Shaping an antibody Fv against an acyl carrier protein

The target is the acyl carrier protein from Beggiatoa: MSLTADDVLHTLNLLLKPEGIVLDPKKLHYQIVGDLFEEHDAGDEFVGQVLRQYQIKPQGWLEVDTIQELIDFIVQEKNTTHT

The starting Fv, with its heavy chain (HC) and light chain (LC) each numbered sequentially, is: VH: QVQLVQSGAEVKKPGSSVKVSCKASGGNFSTQLIGWVRQAPGQGLEWVGSVIPIYDKTNYARKFQGRVTITADKSSNIAYMELTSLRFEDTAVYYCARVQRLYRALPDGVRAALTLVWGQGTTVTVSS VL: QSALTQPPSASGSPGQSVTISCTGTYNDIGRRNYVSWYQQHAGKVPKLMIFEVSERPSGVPDRFSGSKSGNTASLTVSGLQAEDEADYYCSSYDYSLRLIVFGGGTKLTVL

Computed backbone of the complex, before any changes:
Amino acid sequence: MSLTADDVLHTLNLLLKPEGIVLDPKKLHYQIVGDLFEEHDAGDEFVGQVLRQYQIKPQGWLEVDTIQELIDFIVQEKNTTHT
Amino acid sequence: QVQLVQSGAEVKKPGSSVKVSCKASGGNFSTQLIGWVRQAPGQGLEWVGSVIPIYDKTNYARKFQGRVTITADKSSNIAYMELTSLRFEDTAVYYCARVQRLYRALPDGVRAALTLVWGQGTTVTVSS
Amino acid sequence: QSALTQPPSASGSPGQSVTISCTGTYNDIGRRNYVSWYQQHAGKVPKLMIFEVSERPSGVPDRFSGSKSGNTASLTVSGLQAEDEADYYCSSYDYSLRLIVFGGGTKLTVL
């Protein structure tokens, strides 16, 4: 069973629930991660939390601006066979 | 990947205004943080301000507050910096820059970085 | 006045090492690791040499290294070469000002 973008979106909403945040599926391409939060640092910590949730250890540095980019990266990483 | 191409050199008189453009190619312009940095002759780099185009969200350094307006045209992928009431000391090279947001996971945290990708610069000379 | 303090000049002979300091406050250098270093040759755009205090972008030689202790970041250039002669600027995000700040720059001369 492949991980889908909707699976990831559901998980993100579960992680954001304590903050009272629900992501708008129609705006994911425009939602900047850091702008979900009052403090600049909280967006950075959220990205880290998500990567840990999926046990992802990216090679090098991951560039992410939007929620959709984060979702796409996770889907790609978890569905790709590594050698 | 993202390239920034700026408008050509300007010669202006004191008291006038200048508007420098910065065209972005590659990436998603609307969600990029586009900043402006100036450098007077023989001087250091100085942050002017920034815009996030999708939100039209600006932030200006205190020194420039009231004289600078930074805007973006999402349809053309062009950011603008306008500086009014020009003085001789506003003679400088003005760079636009894209702020990259980079991340690497740690077992119990995150590393995060902010780096600049620079345009070629626009020389503005304020002269009588 | 620059938000971050750098020495105005530094020098060394070919093959030597030089360290350039960048001193700020908790709100810019101490709080997080957003320190970057830019090299600028005369008439050229600045080039990223170090980010995240100590990380080198692809293509930057390993004789460039960075570190931080408290509110002071350092750039070390070892094995000095003639092409290292340039201006060097540190930068960081300032949480008080909510913008990027730069050091005043250091002119590195290779003797």

All structures here are computed, and every statement about binding is a prediction drawn from those models rather than a measurement.

The first candidate has phenylalanine in place of HC Tyr55, in CDR-H2, and predicted affinity is about the same. The tyrosine hydrogen-bonds to the backbone of target Tyr30 and Ile32 and lies against Ile32 and Asp35. Phenylalanine, lacking the hydroxyl, gives up these contacts and rests against target Tyr30. The hydrogen bonds apparently add little net benefit, and the starting design remains the current lead.

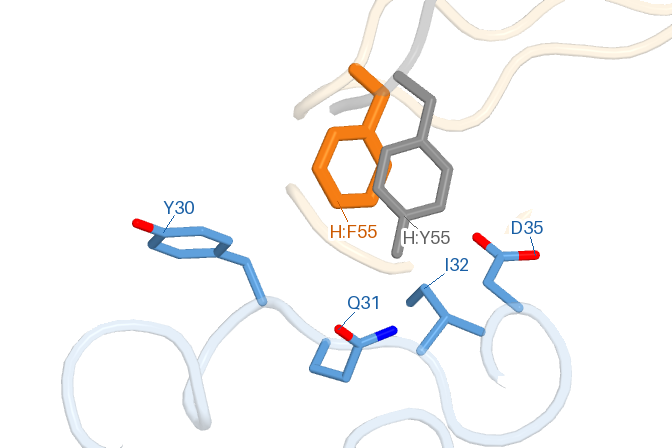
Phenylalanine (orange) in place of HC Tyr55 (gray), with target Tyr30, Gln31, Ile32 and Asp35 in blue. Throughout, dashed lines are the polar contacts of just the one model drawn; some don't hold up in repeat predictions, and the text doesn't count them.

Isoleucine in place of HC Leu102, in CDR-H3, is predicted to weaken binding greatly. Leucine sits against target Trp61 and Glu63, whereas the variant cannot be placed reliably on the target. The two side chains are isomers, so the likely issue is shape: isoleucine branches next to the backbone, where this loop may have little room.

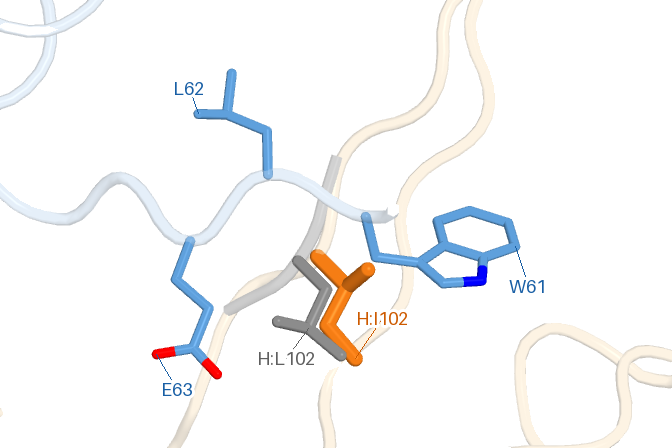
Isoleucine in place of HC Leu102, with target Trp61, Leu62 and Glu63.

With glycine in place of HC Arg104, also in CDR-H3, the modelled interaction gets stronger. Arginine leans on target Trp61, while glycine only grazes Pro58, Gly60 and Trp61. Elsewhere, HC Val110 gains contact with target Leu51, and LC Tyr34 and Tyr95 lose contact with target His40. Glycine allows backbone angles that other residues disfavor, which may let the loop settle more comfortably. This candidate becomes the current lead.

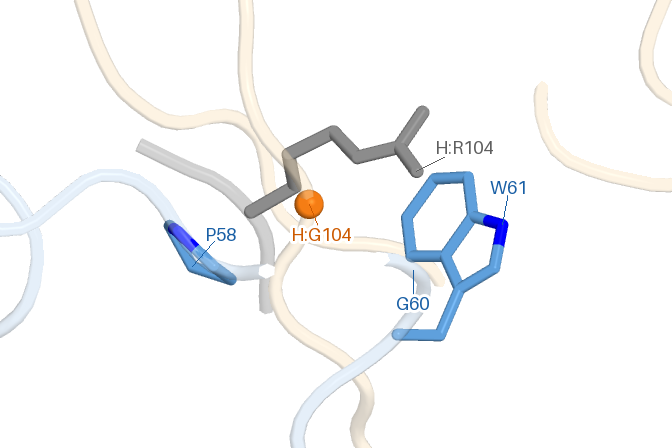
Glycine in place of HC Arg104, with target Pro58, Gly60 and Trp61.

Arginine in place of LC Glu55, in CDR-L2, gives a much poorer predicted binder. The glutamate is one of several residues surrounding target Trp61, and with arginine the binding arrangement becomes uncertain. The reversed charge or longer side chain may disturb this cluster, but there are no dependable new contacts to show how.

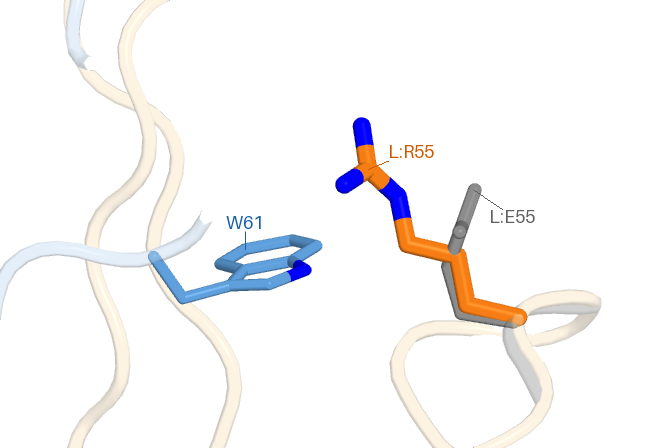
Arginine in place of LC Glu55, overlaid on the earlier design's pose, with target Trp61.

A candidate with arginine in place of HC Ala105, in CDR-H3, is expected to be a weaker binder. In the current lead, alanine fits against target Lys57; arginine makes only glancing contact with Lys57 and Pro58. A long, positively charged side chain is plausibly a worse neighbor for lysine than a compact methyl group, and alanine stays.

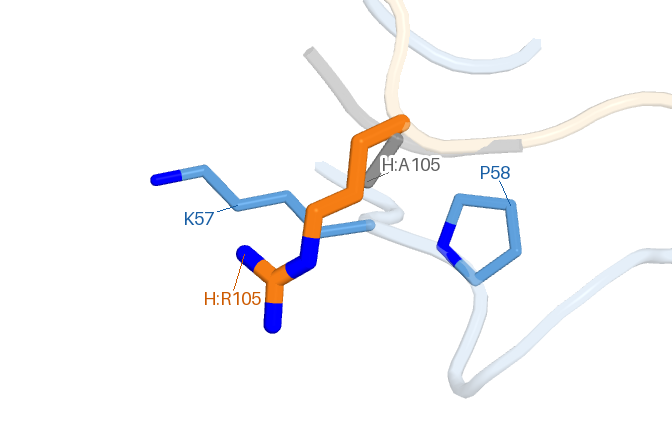
Arginine in place of HC Ala105, with target Lys57 and Pro58.

With glycine in place of HC Leu102, predicted affinity is far lower. The side chain that meets target Trp61 and Glu63 is gone, and the model finds no trustworthy arrangement for the complex. Together with the isoleucine result, this suggests that the site needs hydrophobic bulk of a particular shape.

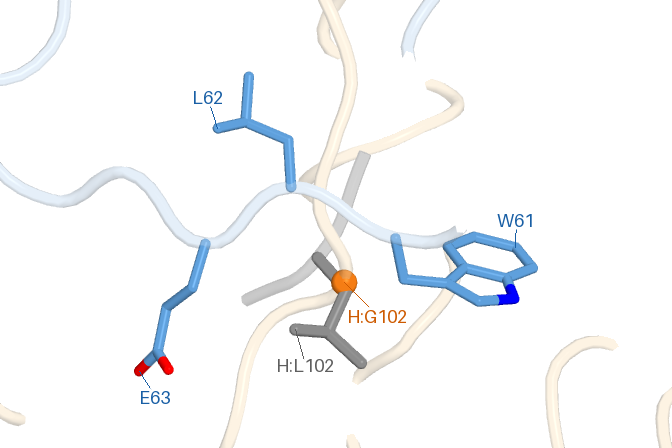
Glycine in place of HC Leu102, overlaid on the earlier design's pose, with target Trp61, Leu62 and Glu63.

Arginine in place of HC Ile52, in CDR-H2, is predicted to strengthen binding. Both side chains touch target Ile32, and HC Gln100 now also lies against target Glu63. Arginine's hydrocarbon stem can stand in for a nonpolar residue, and its charge may suit the acidic surface around target Asp35, although no salt bridge appears. The substitution joins HC Gly104 in the current lead.

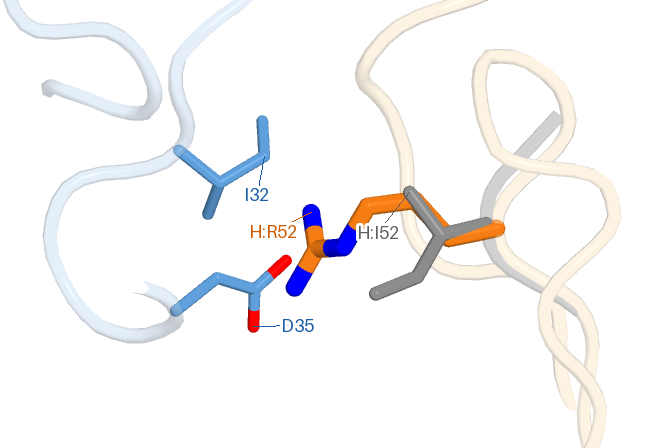
Arginine in place of HC Ile52, with target Ile32 and Asp35.

Leucine in place of HC Thr31, in CDR-H1, makes the modelled interaction weaker. Threonine touches both target Ile32 and Thr66, but leucine keeps only Thr66, and the packing of HC Gln100 against target Glu63 is lost too. The smaller threonine seems to fit this spot better, and it is retained.

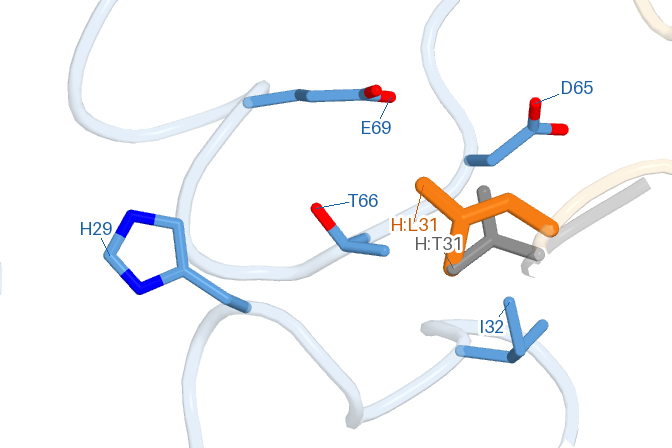
Leucine in place of HC Thr31, with target His29, Ile32, Asp65, Thr66 and Glu69.

The candidate with valine in place of HC Ala112, in CDR-H3, is a better predicted binder. Either residue rests against target Asp44, and valine may fill the space more fully. The contacts do not readily explain the gain, however: HC Pro107 loses a backbone hydrogen bond to target Lys57, HC Val110 leaves target Leu51, and LC Arg31 loses a salt bridge to target Glu39. Valine is carried forward.

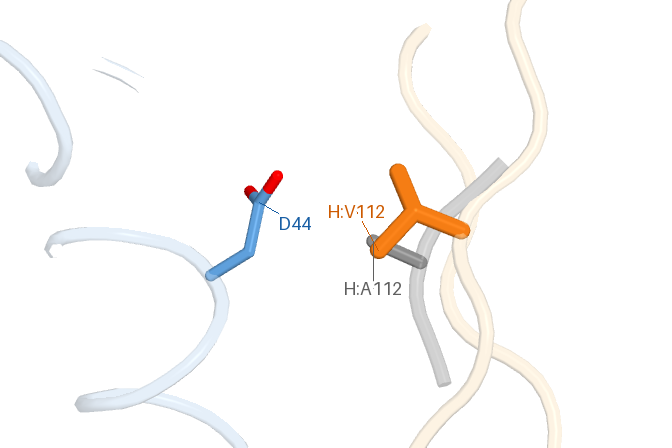
Valine in place of HC Ala112, with target Asp44.

Valine in place of HC Tyr55 leaves predicted binding essentially unchanged. In the current lead, the tyrosine lies against target Ile32 and Asp35 and hydrogen-bonds to Asp35, whereas valine makes no consistent contact. A residue can thus look well engaged and still appear dispensable. With nothing gained, tyrosine stays.

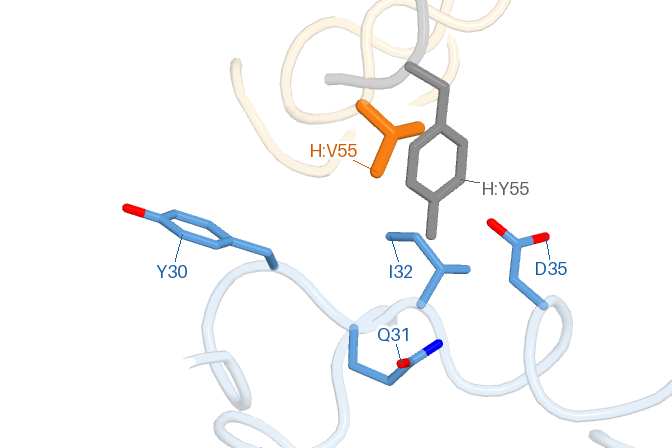
Valine in place of HC Tyr55, with target Tyr30, Gln31, Ile32 and Asp35.

With arginine in place of HC Gln100, in CDR-H3, predicted affinity is higher. Glutamine touches target Glu63 and hydrogen-bonds to it. Arginine preserves the close contact and forms a salt bridge with the same carboxylate. Giving this acidic residue a charged partner instead of a neutral one is the likely source of the gain, and the candidate becomes the current lead.

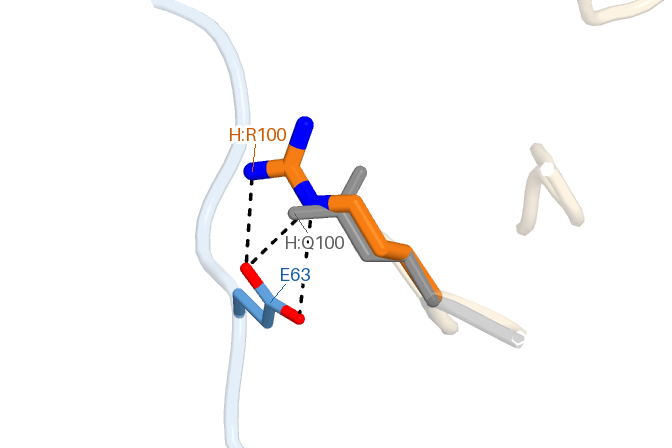
Arginine in place of HC Gln100, with target Glu63.

Aspartate in place of LC Phe51, a framework residue, is predicted to weaken binding. The phenyl ring lies against target Trp61, which aspartate scarcely reaches. LC Glu52 and Glu55 also lose Trp61, and LC Tyr95 loses target His40. A new hydrogen bond from HC Arg101 to target His40 and a salt bridge from LC Arg31 to target Glu39 do not compensate. The tryptophan probably needs a sizeable nonpolar neighbor here.

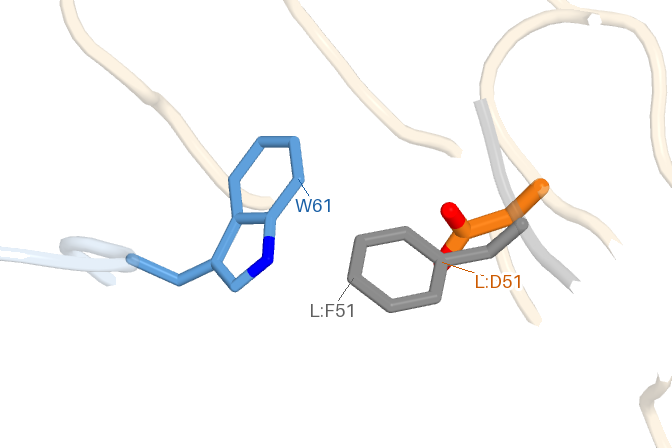
Aspartate in place of LC Phe51, with target Trp61.

With leucine in place of HC Val110, in CDR-H3, the modelled interaction holds about steady. Valine touches only target Gly48, while leucine extends to Val47, Leu51 and Pro58 as well. Meanwhile HC Ala105 loses contact with target Lys57, which may offset the broader hydrophobic coverage. The current lead keeps valine.

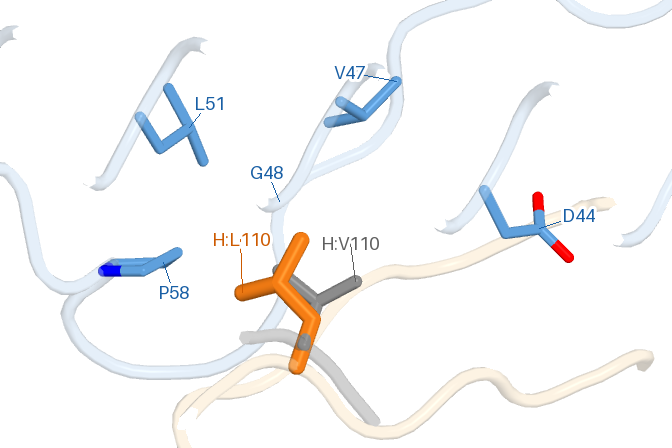
Leucine in place of HC Val110, with target Asp44, Val47, Gly48, Leu51 and Pro58.

Phenylalanine in place of HC Leu102 yields a poorer predicted binder. The ring still meets target Trp61 and Glu63, as leucine does, but HC Arg101 no longer rests against target Asp44. The extra bulk may shift the neighboring part of the loop. The penalty is milder than those seen with isoleucine and glycine, yet it again points to a preference for leucine's shape.

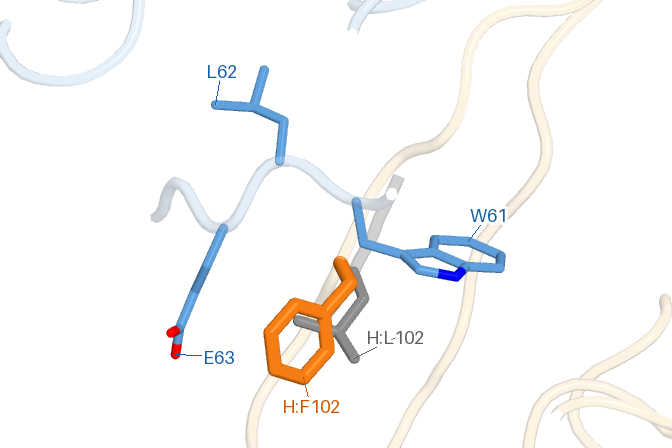
Phenylalanine in place of HC Leu102, with target Trp61, Leu62 and Glu63.

A candidate carrying tryptophan in place of HC Tyr103, in CDR-H3, is expected to be a much weaker binder. Tyrosine contacts target Asp44, Val47 and Val64, hydrogen-bonds to Asp44, and forms a backbone-to-backbone hydrogen bond with Leu62. Tryptophan keeps that backbone bond and both valine contacts, and adds packing against Leu62, but loses Asp44 entirely. More aromatic surface apparently cannot replace a hydroxyl positioned to meet the carboxylate.

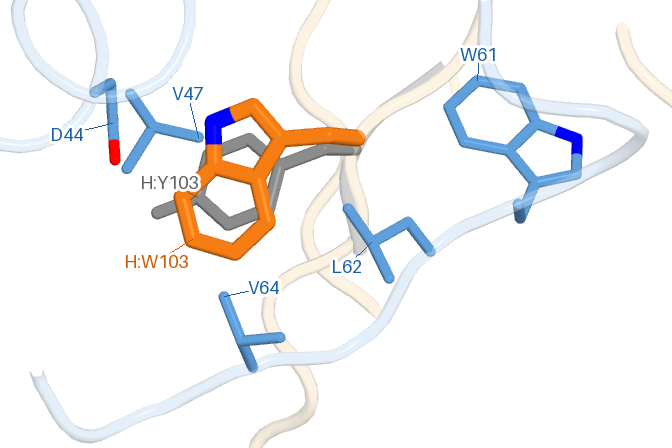
Tryptophan in place of HC Tyr103, with target Asp44, Val47, Trp61, Leu62 and Val64.

Glutamine in place of HC Asp108, in CDR-H3, makes no appreciable difference to predicted affinity. The aspartate only brushes target Arg52, and glutamine has no persistent partner. The opposite charges seem too loosely associated to matter much, and the substitution is not adopted.

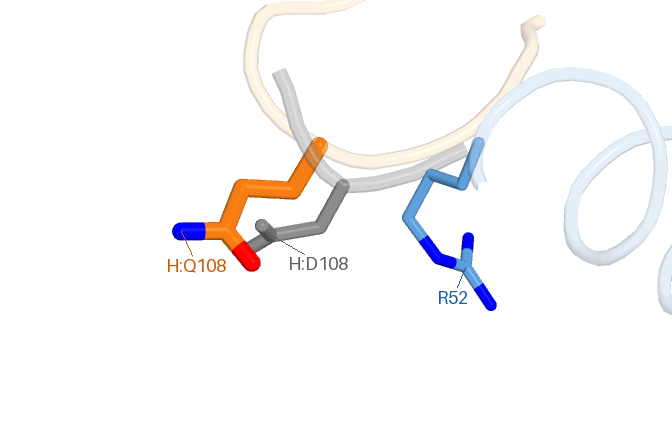
Glutamine in place of HC Asp108, with target Arg52.

Phenylalanine in place of HC Tyr55, now tested in the current lead, again leaves modelled binding about level. Tyrosine here hydrogen-bonds to the backbone of target Tyr30 and lies against Ile32 and Asp35, while phenylalanine merely skims these residues. This agrees with the earlier signs that the position contributes little, and tyrosine remains.

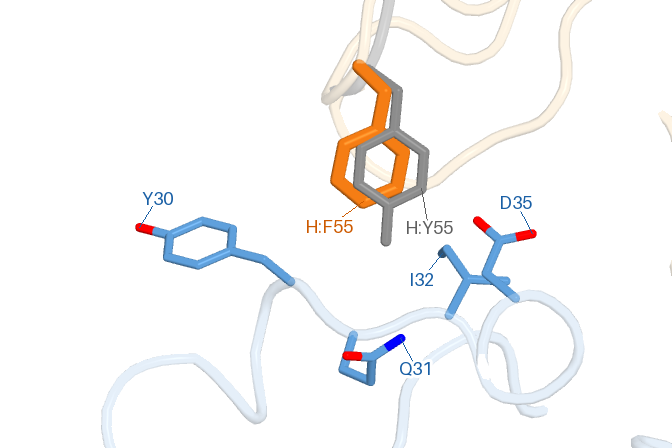
Phenylalanine in place of HC Tyr55, with target Tyr30, Gln31, Ile32 and Asp35.

With proline in place of HC Arg111, in CDR-H3, the modelled interaction gets far weaker. Both residues touch target Trp61, so the contacts alone do not account for the loss. Proline restricts the backbone and removes both an amide hydrogen and a positive charge, any of which could matter in this loop. Arginine is kept.

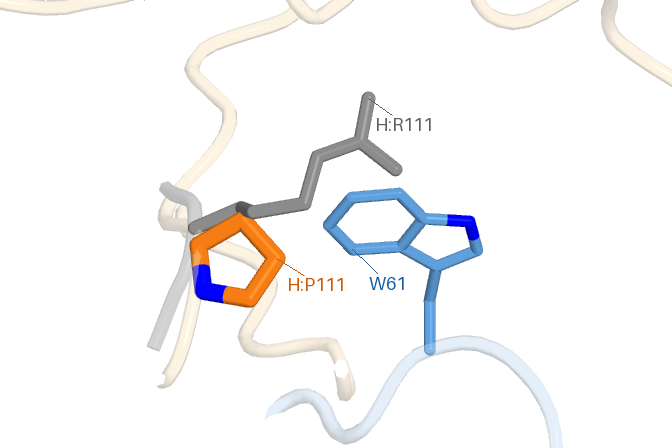
Proline in place of HC Arg111, with target Trp61.

The best design overall carries four HC substitutions: arginine in place of Ile52, arginine in place of Gln100, glycine in place of Arg104 and valine in place of Ala112. Its predicted affinity is far higher than that of the starting Fv, and its interface is modelled with confidence.

Its sequence is: VH: QVQLVQSGAEVKKPGSSVKVSCKASGGNFSTQLIGWVRQAPGQGLEWVGSVRPIYDKTNYARKFQGRVTITADKSSNIAYMELTSLRFEDTAVYYCARVRRLYGALPDGVRVALTLVWGQGTTVTVSS VL: QSALTQPPSASGSPGQSVTISCTGTYNDIGRRNYVSWYQQHAGKVPKLMIFEVSERPSGVPDRFSGSKSGNTASLTVSGLQAEDEADYYCSSYDYSLRLIVFGGGTKLTVL

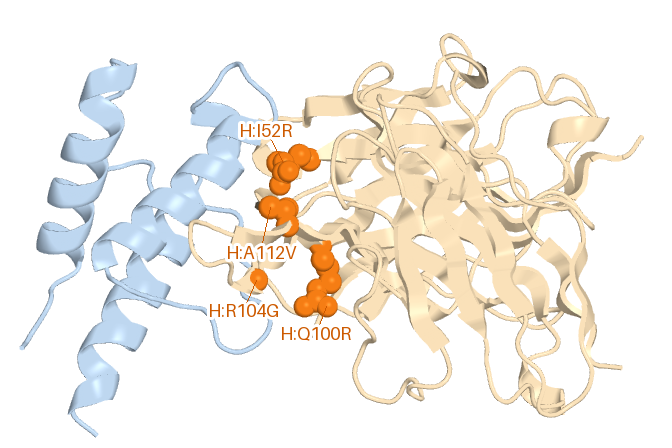
The whole final complex, with the target in pale blue, the binder in pale orange and the side chains that differ from the start as orange spheres.

Against this target, the predictions favor a closely fitted CDR-H3 that engages target Trp61, Glu63 and Asp44. Leucine is preferred at HC position 102, against Trp61 and Glu63. Tyrosine suits HC position 103, where it combines a ring for target Val47 and Val64 with a hydrogen bond to Asp44. The other residues around target Trp61 also matter, so the aromatic LC Phe51 is best preserved, along with LC Glu55 and HC Arg111.

The predictions also favor positive charge where it faces acidic surface. HC Arg100 pairs with target Glu63, and arginine is preferred to isoleucine at HC position 52, beside target Ile32. In the final model, further salt bridges join HC Arg98 to target Glu63 and Asp65, HC Arg101 to target Asp44, and LC Arg31 and Arg32 to target Asp41, although no substitution tests them. Compact residues suit several other HC positions: threonine at 31, glycine at 104, alanine at 105 and valine at 112.

The changes to avoid, by these predictions, are reshaping or removing the side chain of HC Leu102, trading HC Tyr103 for tryptophan, and putting proline at HC position 111 or leucine at HC position 31. Aspartate at LC position 51 is also disfavored, as is arginine at LC position 55 or at HC position 105, next to target Lys57. HC positions 55, 108 and 110 tolerate the substitutions tried, but show no predicted gain from them.